A minibinder against an IclR family transcriptional regulator

An arginine stood out at this site, on a loop just beyond a β-strand and beside a hydrophobic helical face. The target was an IclR family transcriptional regulator from Burkholderiaceae, possibly one domain of it, and the binder had 94 residues. All structures and binding outcomes below were computed, and none was measured.

Target: MFIARAEAVRIVSTGVKLGGRLPAYCSATGRVLLGDLPEQQTRAHLESVPMKRLNNRTVANVDGVLKAIRRAVADGYAISDKELEIGMSAMAVPVKNGAGQIVVALSVSVFSGRVSIETLRESFLPTLRETAGRLQRSL

Starting binder: DDDEEIPLKFTLEVGDEKVTIEVARRKGDIEIKFNAKFLKTLIKLMAKILKLKDKDISLKEIARYFYLYVEKYSKDEELKDLFKQLYEKFKKEN

Modelled complex:
Amino acid sequence: MFIARAEAVRIVSTGVKLGGRLPAYCSATGRVLLGDLPEQQTRAHLESVPMKRLNNRTVANVDGVLKAIRRAVADGYAISDKELEIGMSAMAVPVKNGAGQIVVALSVSVFSGRVSIETLRESFLPTLRETAGRLQRSL
Amino acid sequence: DDDEEIPLKFTLEVGDEKVTIEVARRKGDIEIKFNAKFLKTLIKLMAKILKLKDKDISLKEIARYFYLYVEKYSKDEELKDLFKQLYEKFKKEN
């Protein structure tokens, strides 16, 4: 056999990205950050943005996005399940300063397509919340 | 544009898993400084998420990959120095 696929071949890449605005209407980080604004201001912003449906999972209408943001505020975290790319699931939590303002959204994205919403809540969320707590103390 | 900094985003591919962690800052006048403790916490988060996906990669290896990418692509000399110090620290602890 000239092609060996049985071995764990580790391909590791990483990047520091600067610039580029995320489509806040369908990203978990965008929903966390928008949730810190008065809802009327968020609605005005969403109405001013041409919302593009990136795939059949994308929530690309103002009322649908506002509903997702309200859920994120109530829950204290946001999920974006396959809305940006099929096979990508993302979860974000807020990091707050001493005044209670959200200064950072911390997120994890997994591209394997094997992560359910239940796994995000049960397995990833506790780790993200603990990490956010540590980051708050580091600010 | 200084008030729209999109801060840190690290992606590692390990086998068939591709995991991204991202720190997205609030737009506006809130200033965020990254110190060694903050960056170390991100390295540990990556290890924990990969372990939840059944990928066991050491803190030293994650720190090495983060440092090499920041060294190659970032213009922020303080950030480069912080990641260099973190990698050297994890290297000594192993």
């Amino acid at each position: 056999m000239f092609i060996a696929r049985a071995e764990a071949v580790r391909i590791v890449s990483t990047g520091v990205k600067l610039g580029g605005r995320l489509p806040a209407y369908c990203s978990a980080t965008g929903r966390v950050l928008l949730g810190d604004l008065p809802e009327q201001q968020t609605r005005a912003h969403l109405e001013s943005v041409p919302m593009k449906r990136l795939n059949n999972r994308t929530v690309a209408n103002v009322d649908g996005v506002l509903k997702a943001i309200r859920r994120a505020v109530a829950d204290g975290y946001a999920i974006s399940d396959k809305e940006l790319e099929i096979g990508m699931s993302a979860m974000a939590v807020p990091v707050k300063n001493g005044a209670g303002q959200i200064v950072v959204a911390l997120s994890v994205s997994v591209f394997s397509g094997r992560v359910s919403i239940e796994t995000l809540r049960e397995s990833f969320l506790p780790t993200l919340r603990e990490t956010a707590g540590r980051l708050q103390r580091s600010l | 544009d200084d008030d729209e900094e999109i801060p840190l985003k690290f992606t590692l591919e390990v086998g068939d898993e591709k995991v991204t962690i991202e720190v997205a800052r609030r737009k506006g006048d809130i200033e965020i400084k990254f110190n060694a403790k903050f960056l170390k916490t991100l390295i540990k988060l990556m290890a924990k998420i990969l372990k939840l996906k059944d990928k066991d990669i050491s803190l030293k290896e994650i720190a090495r990959y983060f440092y090499l990418y920041v060294e190659k692509y970032s213009k922020d000399e303080e950030l480069k120095d912080l990641f260099k110090q973190l990698y050297e620290k994890f290297k000594k602890e192993n």

The binder's second strand paired with the target strand leading toward that arginine, Arg114, while its first helix covered the hydrophobic face. Each design was compared with the parent sequence, the best up to that point. Residues belong to the binder unless assigned to the target.

Design 1. Val19Leu/Thr20Val altered the second strand, where Val19 packed against target Val110 and Thr20 shared a backbone hydrogen bond with target Ser109. Predicted binding was much looser, and the starting sequence remained the parent. No reliable pose emerged, so neither mutation could be singled out.

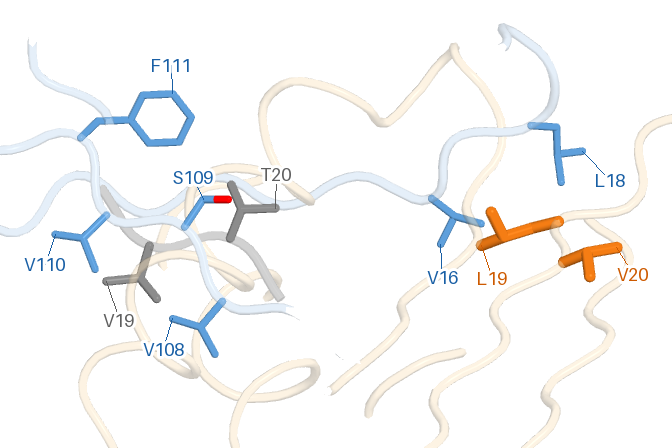
Val19Leu/Thr20Val laid onto the parent pose near target Ser109 and Val110, with old side chains gray, new ones orange and target residues blue. Each close-up shows one of several predicted models, with close polar atoms joined by dashes; the text counts only contacts that most of the models share.

Design 2. Ala24Val/Ile32Trp changed a strand alanine touching target Thr29 and a loop isoleucine touching target Val103, Val104 and Leu139. Introducing the pair left predicted affinity about the same, and the parent was kept. Val24 also reached target Leu33, while Trp32 lost target Leu139. The pose shifted and broke the Asp16 and Glu17 salt bridges to target Arg114, suggesting that these were not indispensable.

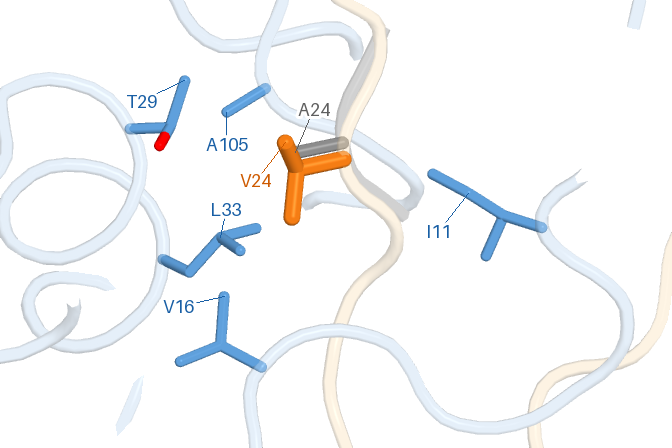
Ala24Val near target Thr29, Leu33 and Ala105.

Design 3. Ile49Ser/Tyr65Gly replaced a first-helix residue packed against target Val108 and Phe124, and a second-helix residue without steady contact. This left a far weaker predicted binder. Ser49 lost target Val108 in a shifted pose. A small polar side chain probably suited this hydrophobic patch poorly, though glycine may also have destabilized the second helix.

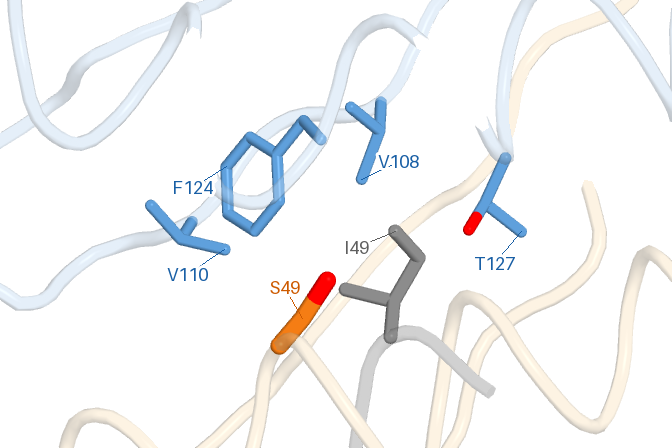
Ile49Ser near target Val108 and Phe124.

Design 4. Phe10Tyr/Glu17Ala changed a first-strand residue with no steady contact and a glutamate paired with target Arg114. With both introduced, predicted affinity fell sharply. The strand slipped register: residue 18 replaced residue 20 opposite target Ser109, and residue 20 moved to target Ser107. Losing the charge may have permitted the slip, but Tyr10 could also have contributed.

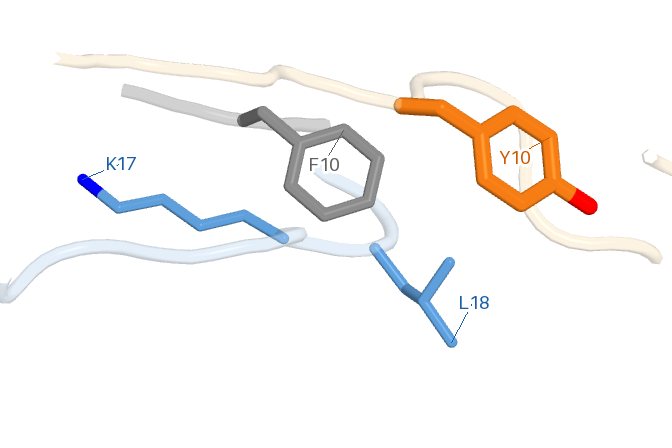
Phe10Tyr near target Lys17 and Leu18, with the old binder laid onto the new pose.

Design 5. Glu17Gln/Tyr65Trp neutralized the same glutamate and enlarged Tyr65, which lacked a steady partner. The variant likely bound more loosely, according to the model. Gln17 rested against target Arg114 without a salt bridge, Trp65 grazed target Thr14, and Phe38 lost target Leu139. Either the missing charge or the added bulk could have been responsible.

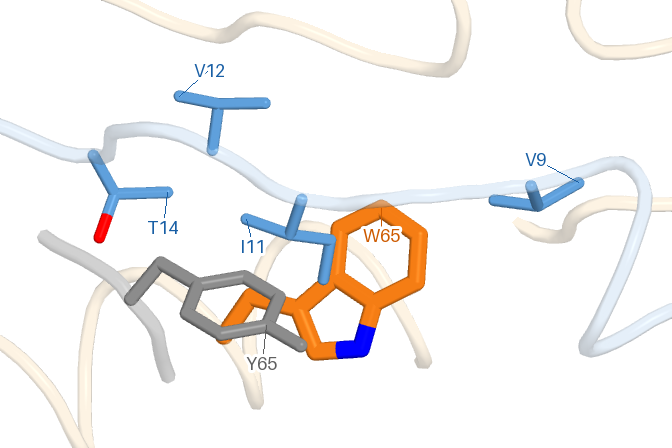
Tyr65Trp near target Ile11 and Thr14.

Design 6. Glu22Pro/Ala24Glu replaced residues whose backbones bonded to target Ser107 and Ala105, respectively. Introducing them greatly lowered predicted affinity. The binder took a different pose, in which Glu24 hydrogen-bonded to target Thr29 but Pro22 lost the backbone bond. Proline has no amide hydrogen to donate and plausibly interrupted the strand pairing.

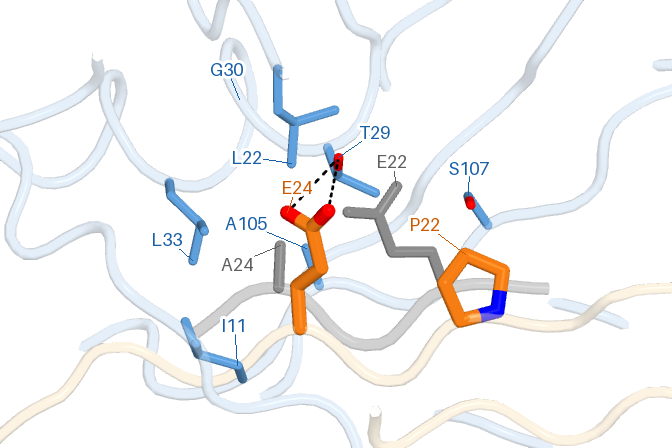
Glu22Pro/Ala24Glu near target Thr29, Ala105 and Ser107.

Design 7. Ile49Phe/Lys53Arg enlarged the isoleucine on target Val108 and Phe124, and a lysine that touched target Val115 and Phe124 near the like-charged target Arg114. The result was an about equally good predicted binder, and the parent stayed. Phe49 additionally reached target Thr127 and Leu128, but Leu45 lost the latter. Arg53 bonded to the backbone of target Arg114, although charge repulsion presumably persisted.

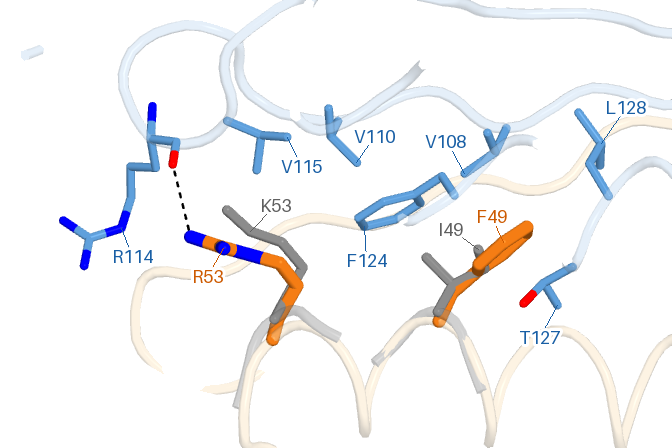
Ile49Phe/Lys53Arg near target Val108, Arg114 and Phe124.

Design 8. Lys18Leu/Val19Leu changed neighbors packed against target Phe111 and Val110, respectively. With this pair, predicted affinity dropped steeply. Leu18 gained a backbone bond to target Phe111, but Leu19 lost target Val110 and the pose shifted. Val19Leu was shared with design 1, suggesting that the compact, strand-favoring valine fitted better.

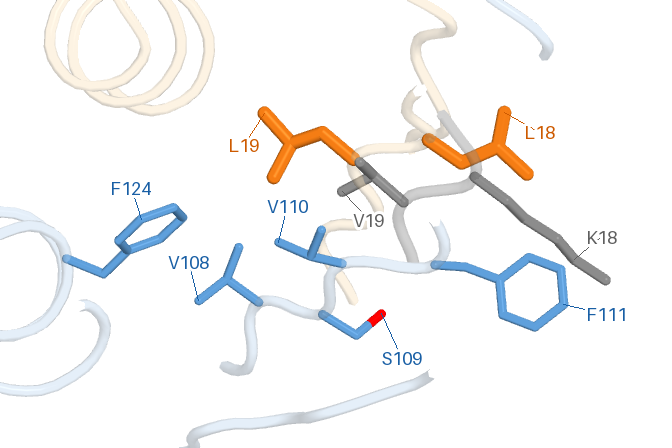
Lys18Leu/Val19Leu near target Val110 and Phe111.

Design 9. Ile21Asp/Thr41Val replaced a strand residue lightly touching target Ser107 and Val108, and a helix residue against target Arg134 and Leu135. The model indicated far looser binding and gave no dependable pose. A charge beside target Val108 could be costly to bury, though the two mutations were not separated.

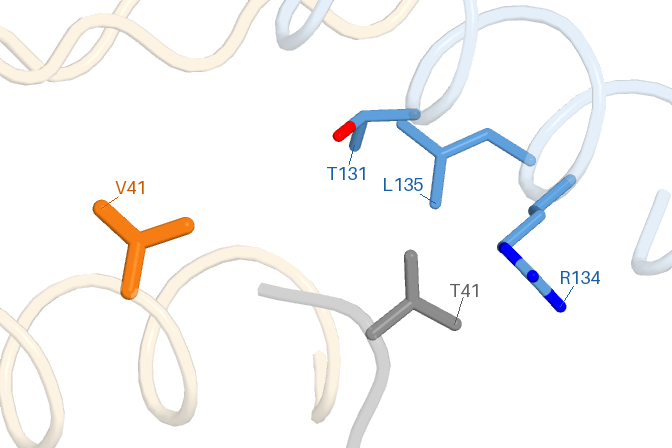
Thr41Val laid onto the parent pose near target Arg134 and Leu135.

Design 10. Glu22Met/Phe66Trp changed the backbone partner of target Ser107 and a second-helix residue without steady contact. Introducing both lowered predicted affinity. Met22 kept the bond and touched target Leu22, while Trp66 reached target Thr14 and Val16. However, Leu52 and Lys53 lost packing on the target, which may have outweighed those gains.

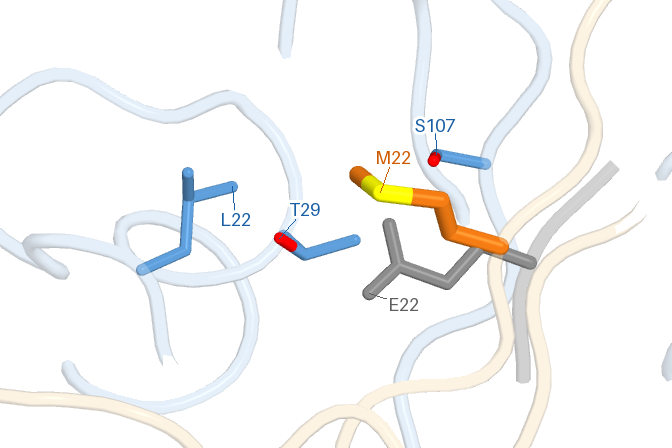
Glu22Met near target Leu22, Thr29 and Ser107.

Design 11. Ile21Asp/Val70Ile again replaced the isoleucine bordering target Ser107 and Val108, along with a helix valine lacking steady contact. This gave a much weaker predicted binder, with no credible pose. The recurrence with a different, conservative partner mutation pointed to Asp21 as the likely cause.

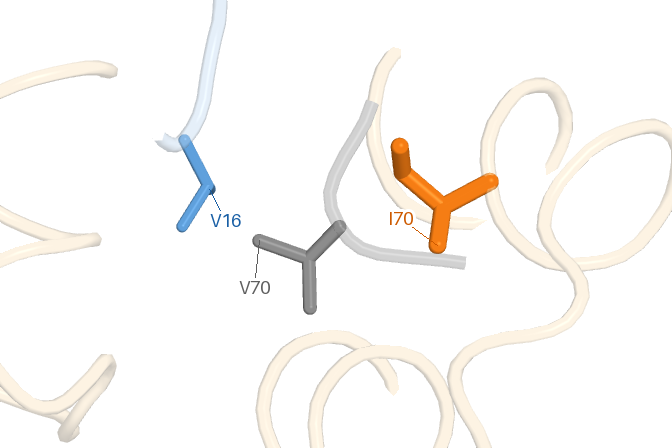
Val70Ile laid onto the parent pose near target Val16.

Design 12. Phe38Tyr/Phe66Tyr added hydroxyls to Phe38, packed against target Leu135 and Leu139, and Phe66, which had no steady partner. Predicted affinity fell sharply, and the model could not settle on a pose. Burying a hydroxyl against the leucines, or within the binder itself, may have been unfavorable.

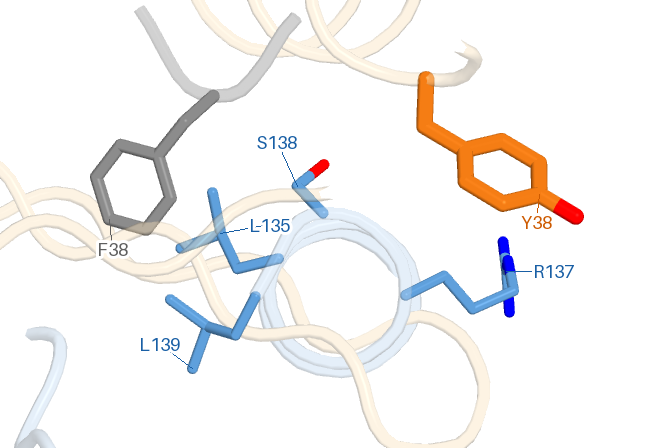
Phe38Tyr laid onto the parent pose near target Leu135 and Leu139.

Design 13. Leu8Glu/Tyr65Phe changed first-strand and second-helix residues, neither in steady contact with the target. Predicted binding was far looser. In a shifted pose, Phe65 met target Phe2, Arg5 and Val9, while Glu17 lost its salt bridge. Glu8 lay near target Val16, where a charge may have been poorly accommodated.

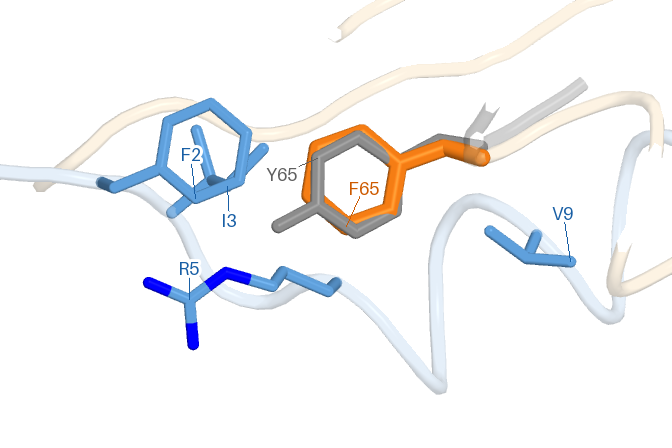
Tyr65Phe near target Phe2, Arg5 and Val9, with the old binder laid onto the new pose.

Design 14. Leu8Ile/Asp16Phe altered the same leucine and a loop aspartate paired with target Arg114. Introducing them reduced predicted affinity. Neither new residue made steady contact, and Glu17 also lost its salt bridge as the pose shifted. Design 2 had lost both bridges without penalty, so these contacts did not fully explain the decline.

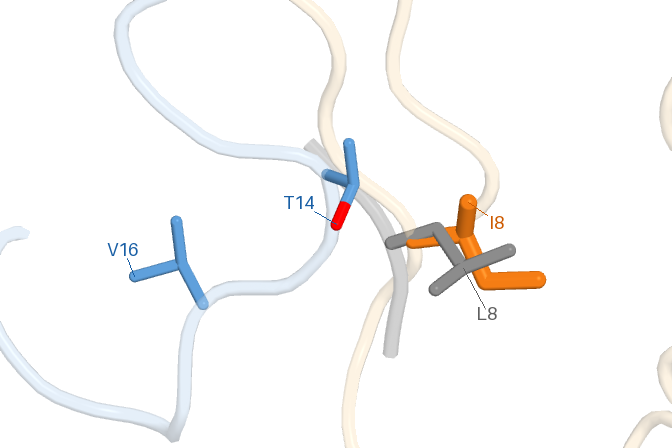
Leu8Ile near target Thr14 and Val16.

Design 15. Glu22Asn/Ile30Tyr changed the backbone partner of target Ser107 and a loop residue on target Val103. The predicted binder was about as good, and the parent was retained. Asn22 preserved the backbone bond, suggesting that no negative charge was required there. Tyr30 lost steady contact, perhaps offset by Asp2 and Asp3 reaching target His45 and Arg21, respectively.

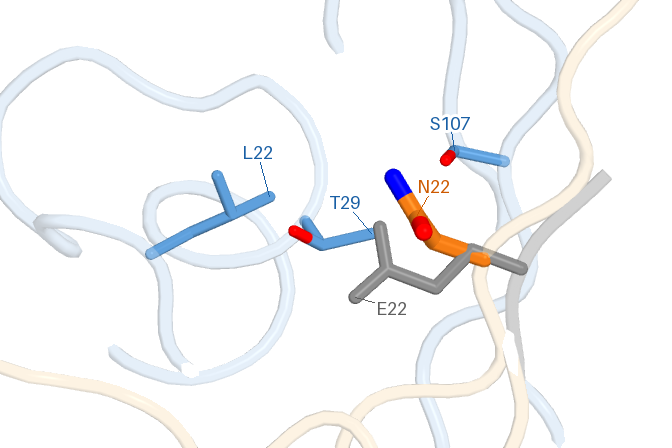
Glu22Asn near target Leu22, Thr29 and Ser107.

Design 16. Leu12Tyr/Glu17His replaced a first-strand residue without steady contact and the glutamate paired with target Arg114. With these introduced, predicted affinity fell. Tyr12 grazed target Ile11, His17 rested on target Ser112, and both salt bridges to target Arg114 disappeared in a shifted pose. Every Glu17 replacement had accompanied a decline, although none was tested alone.

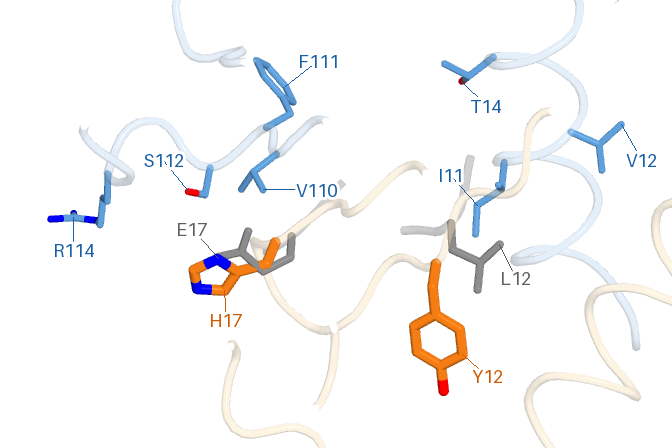
Leu12Tyr/Glu17His near target Ile11, Ser112 and Arg114.

Design 17. Val19His/Glu22Thr changed the residues facing target Val110 and Ser107, respectively. The model indicated much looser binding and yielded no trustworthy pose. Like leucine, histidine may have been too large for position 19, although an effect of Thr22 could not be excluded.

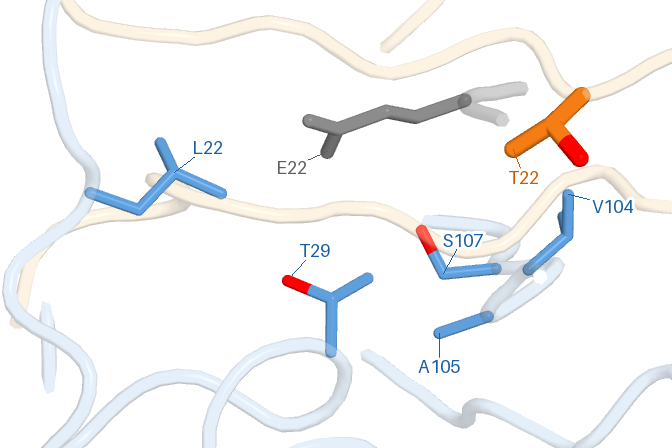
Glu22Thr laid onto the parent pose near target Thr29 and Ser107.

Design 18. Ile32Pro/Lys53Ile replaced the loop residue on target Val103, Val104 and Leu139, and the lysine near target Arg114. Introducing them raised predicted affinity, and this design became the parent sequence. Pro32 kept both valine contacts, and the Ile53 backbone bonded to target Arg114. As the pose shifted, Glu17 gained a hydrogen bond to target Ser112 and Asp16 lost its salt bridge. Relief of charge repulsion was a plausible reason, though proline may also have stiffened the loop.

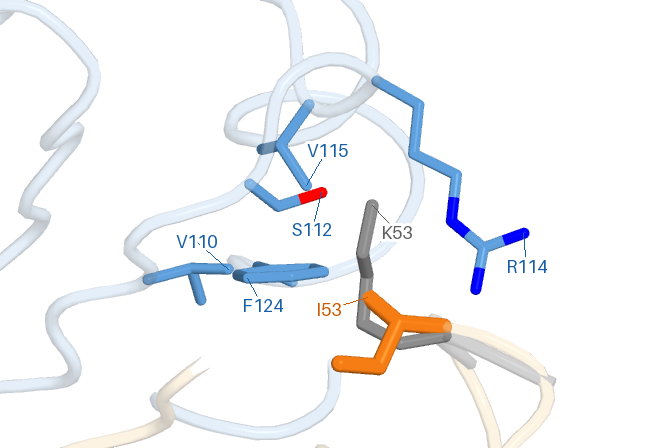
Lys53Ile near target Val110, Arg114 and Phe124.

Design 19. Pro7Val/Thr20Ile, made on the new parent, changed a first-strand proline without steady contact and the backbone partner of target Ser109. This left a stronger predicted binder, and both mutations were carried forward. Ile20 kept its backbone bond, while Val7 only brushed the target. The pose shifted, and Asp3 and Glu4 gained backbone bonds to target Leu22. Removing proline may have helped the first strand pair with the target, but neither mutation was isolated.

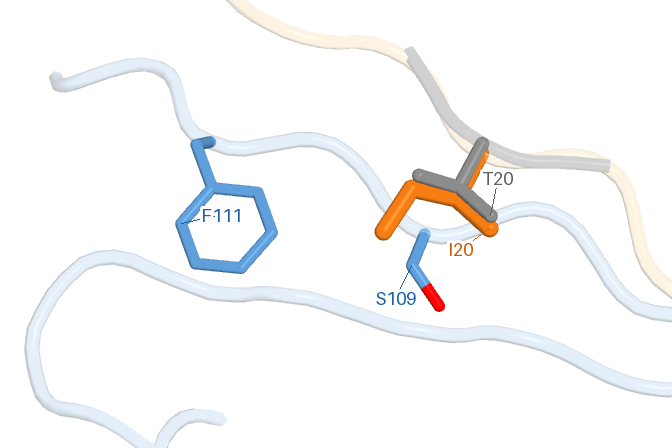
Thr20Ile near target Ser109 and Phe111.

Design 19 was the best overall, carrying Pro7Val/Thr20Ile/Ile32Pro/Lys53Ile. It was predicted to bind better than the starting sequence, with a confidently modelled interface.

Final binder: DDDEEIVLKFTLEVGDEKVIIEVARRKGDIEPKFNAKFLKTLIKLMAKILKLIDKDISLKEIARYFYLYVEKYSKDEELKDLFKQLYEKFKKEN

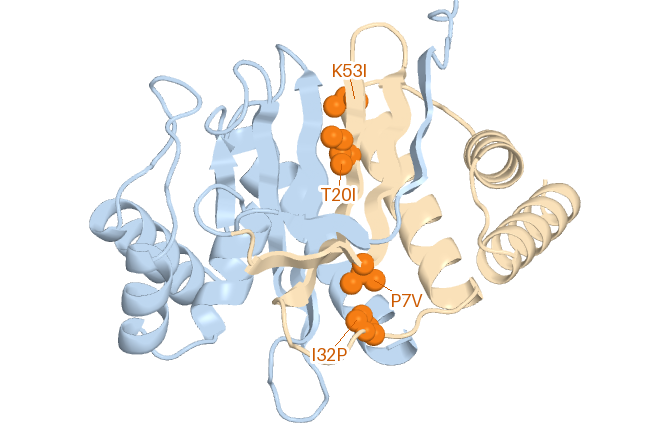
The final complex, with the target pale blue, the binder pale orange and side chains differing from the start as orange spheres.

The predictions favored backbone pairing along two stretches of the target: binder residues 3–15 with target Arg10 to Leu22, and binder residues 18, 20, 22 and 24 with target Phe111, Ser109, Ser107 and Ala105. They favored valine at position 19 and a hydrophobic residue at 21, with isoleucine suitable at 20. On the first helix, nonpolar side chains at 38, 42, 45, 49 and 52 covered target Val108, Phe124, Leu128, Leu135 and Leu139, while the second helix's Tyr65, Phe66 and Tyr69 covered target Ile11 to Val16. Near target Arg114, they favored glutamate at 17 and an uncharged residue at 53.

Because mutations came in pairs, these preferences remained inferences. The predictions argued against proline within the pairing strands, a larger residue at 19, aspartate at 21, and added polar groups on the first helix's hydrophobic face.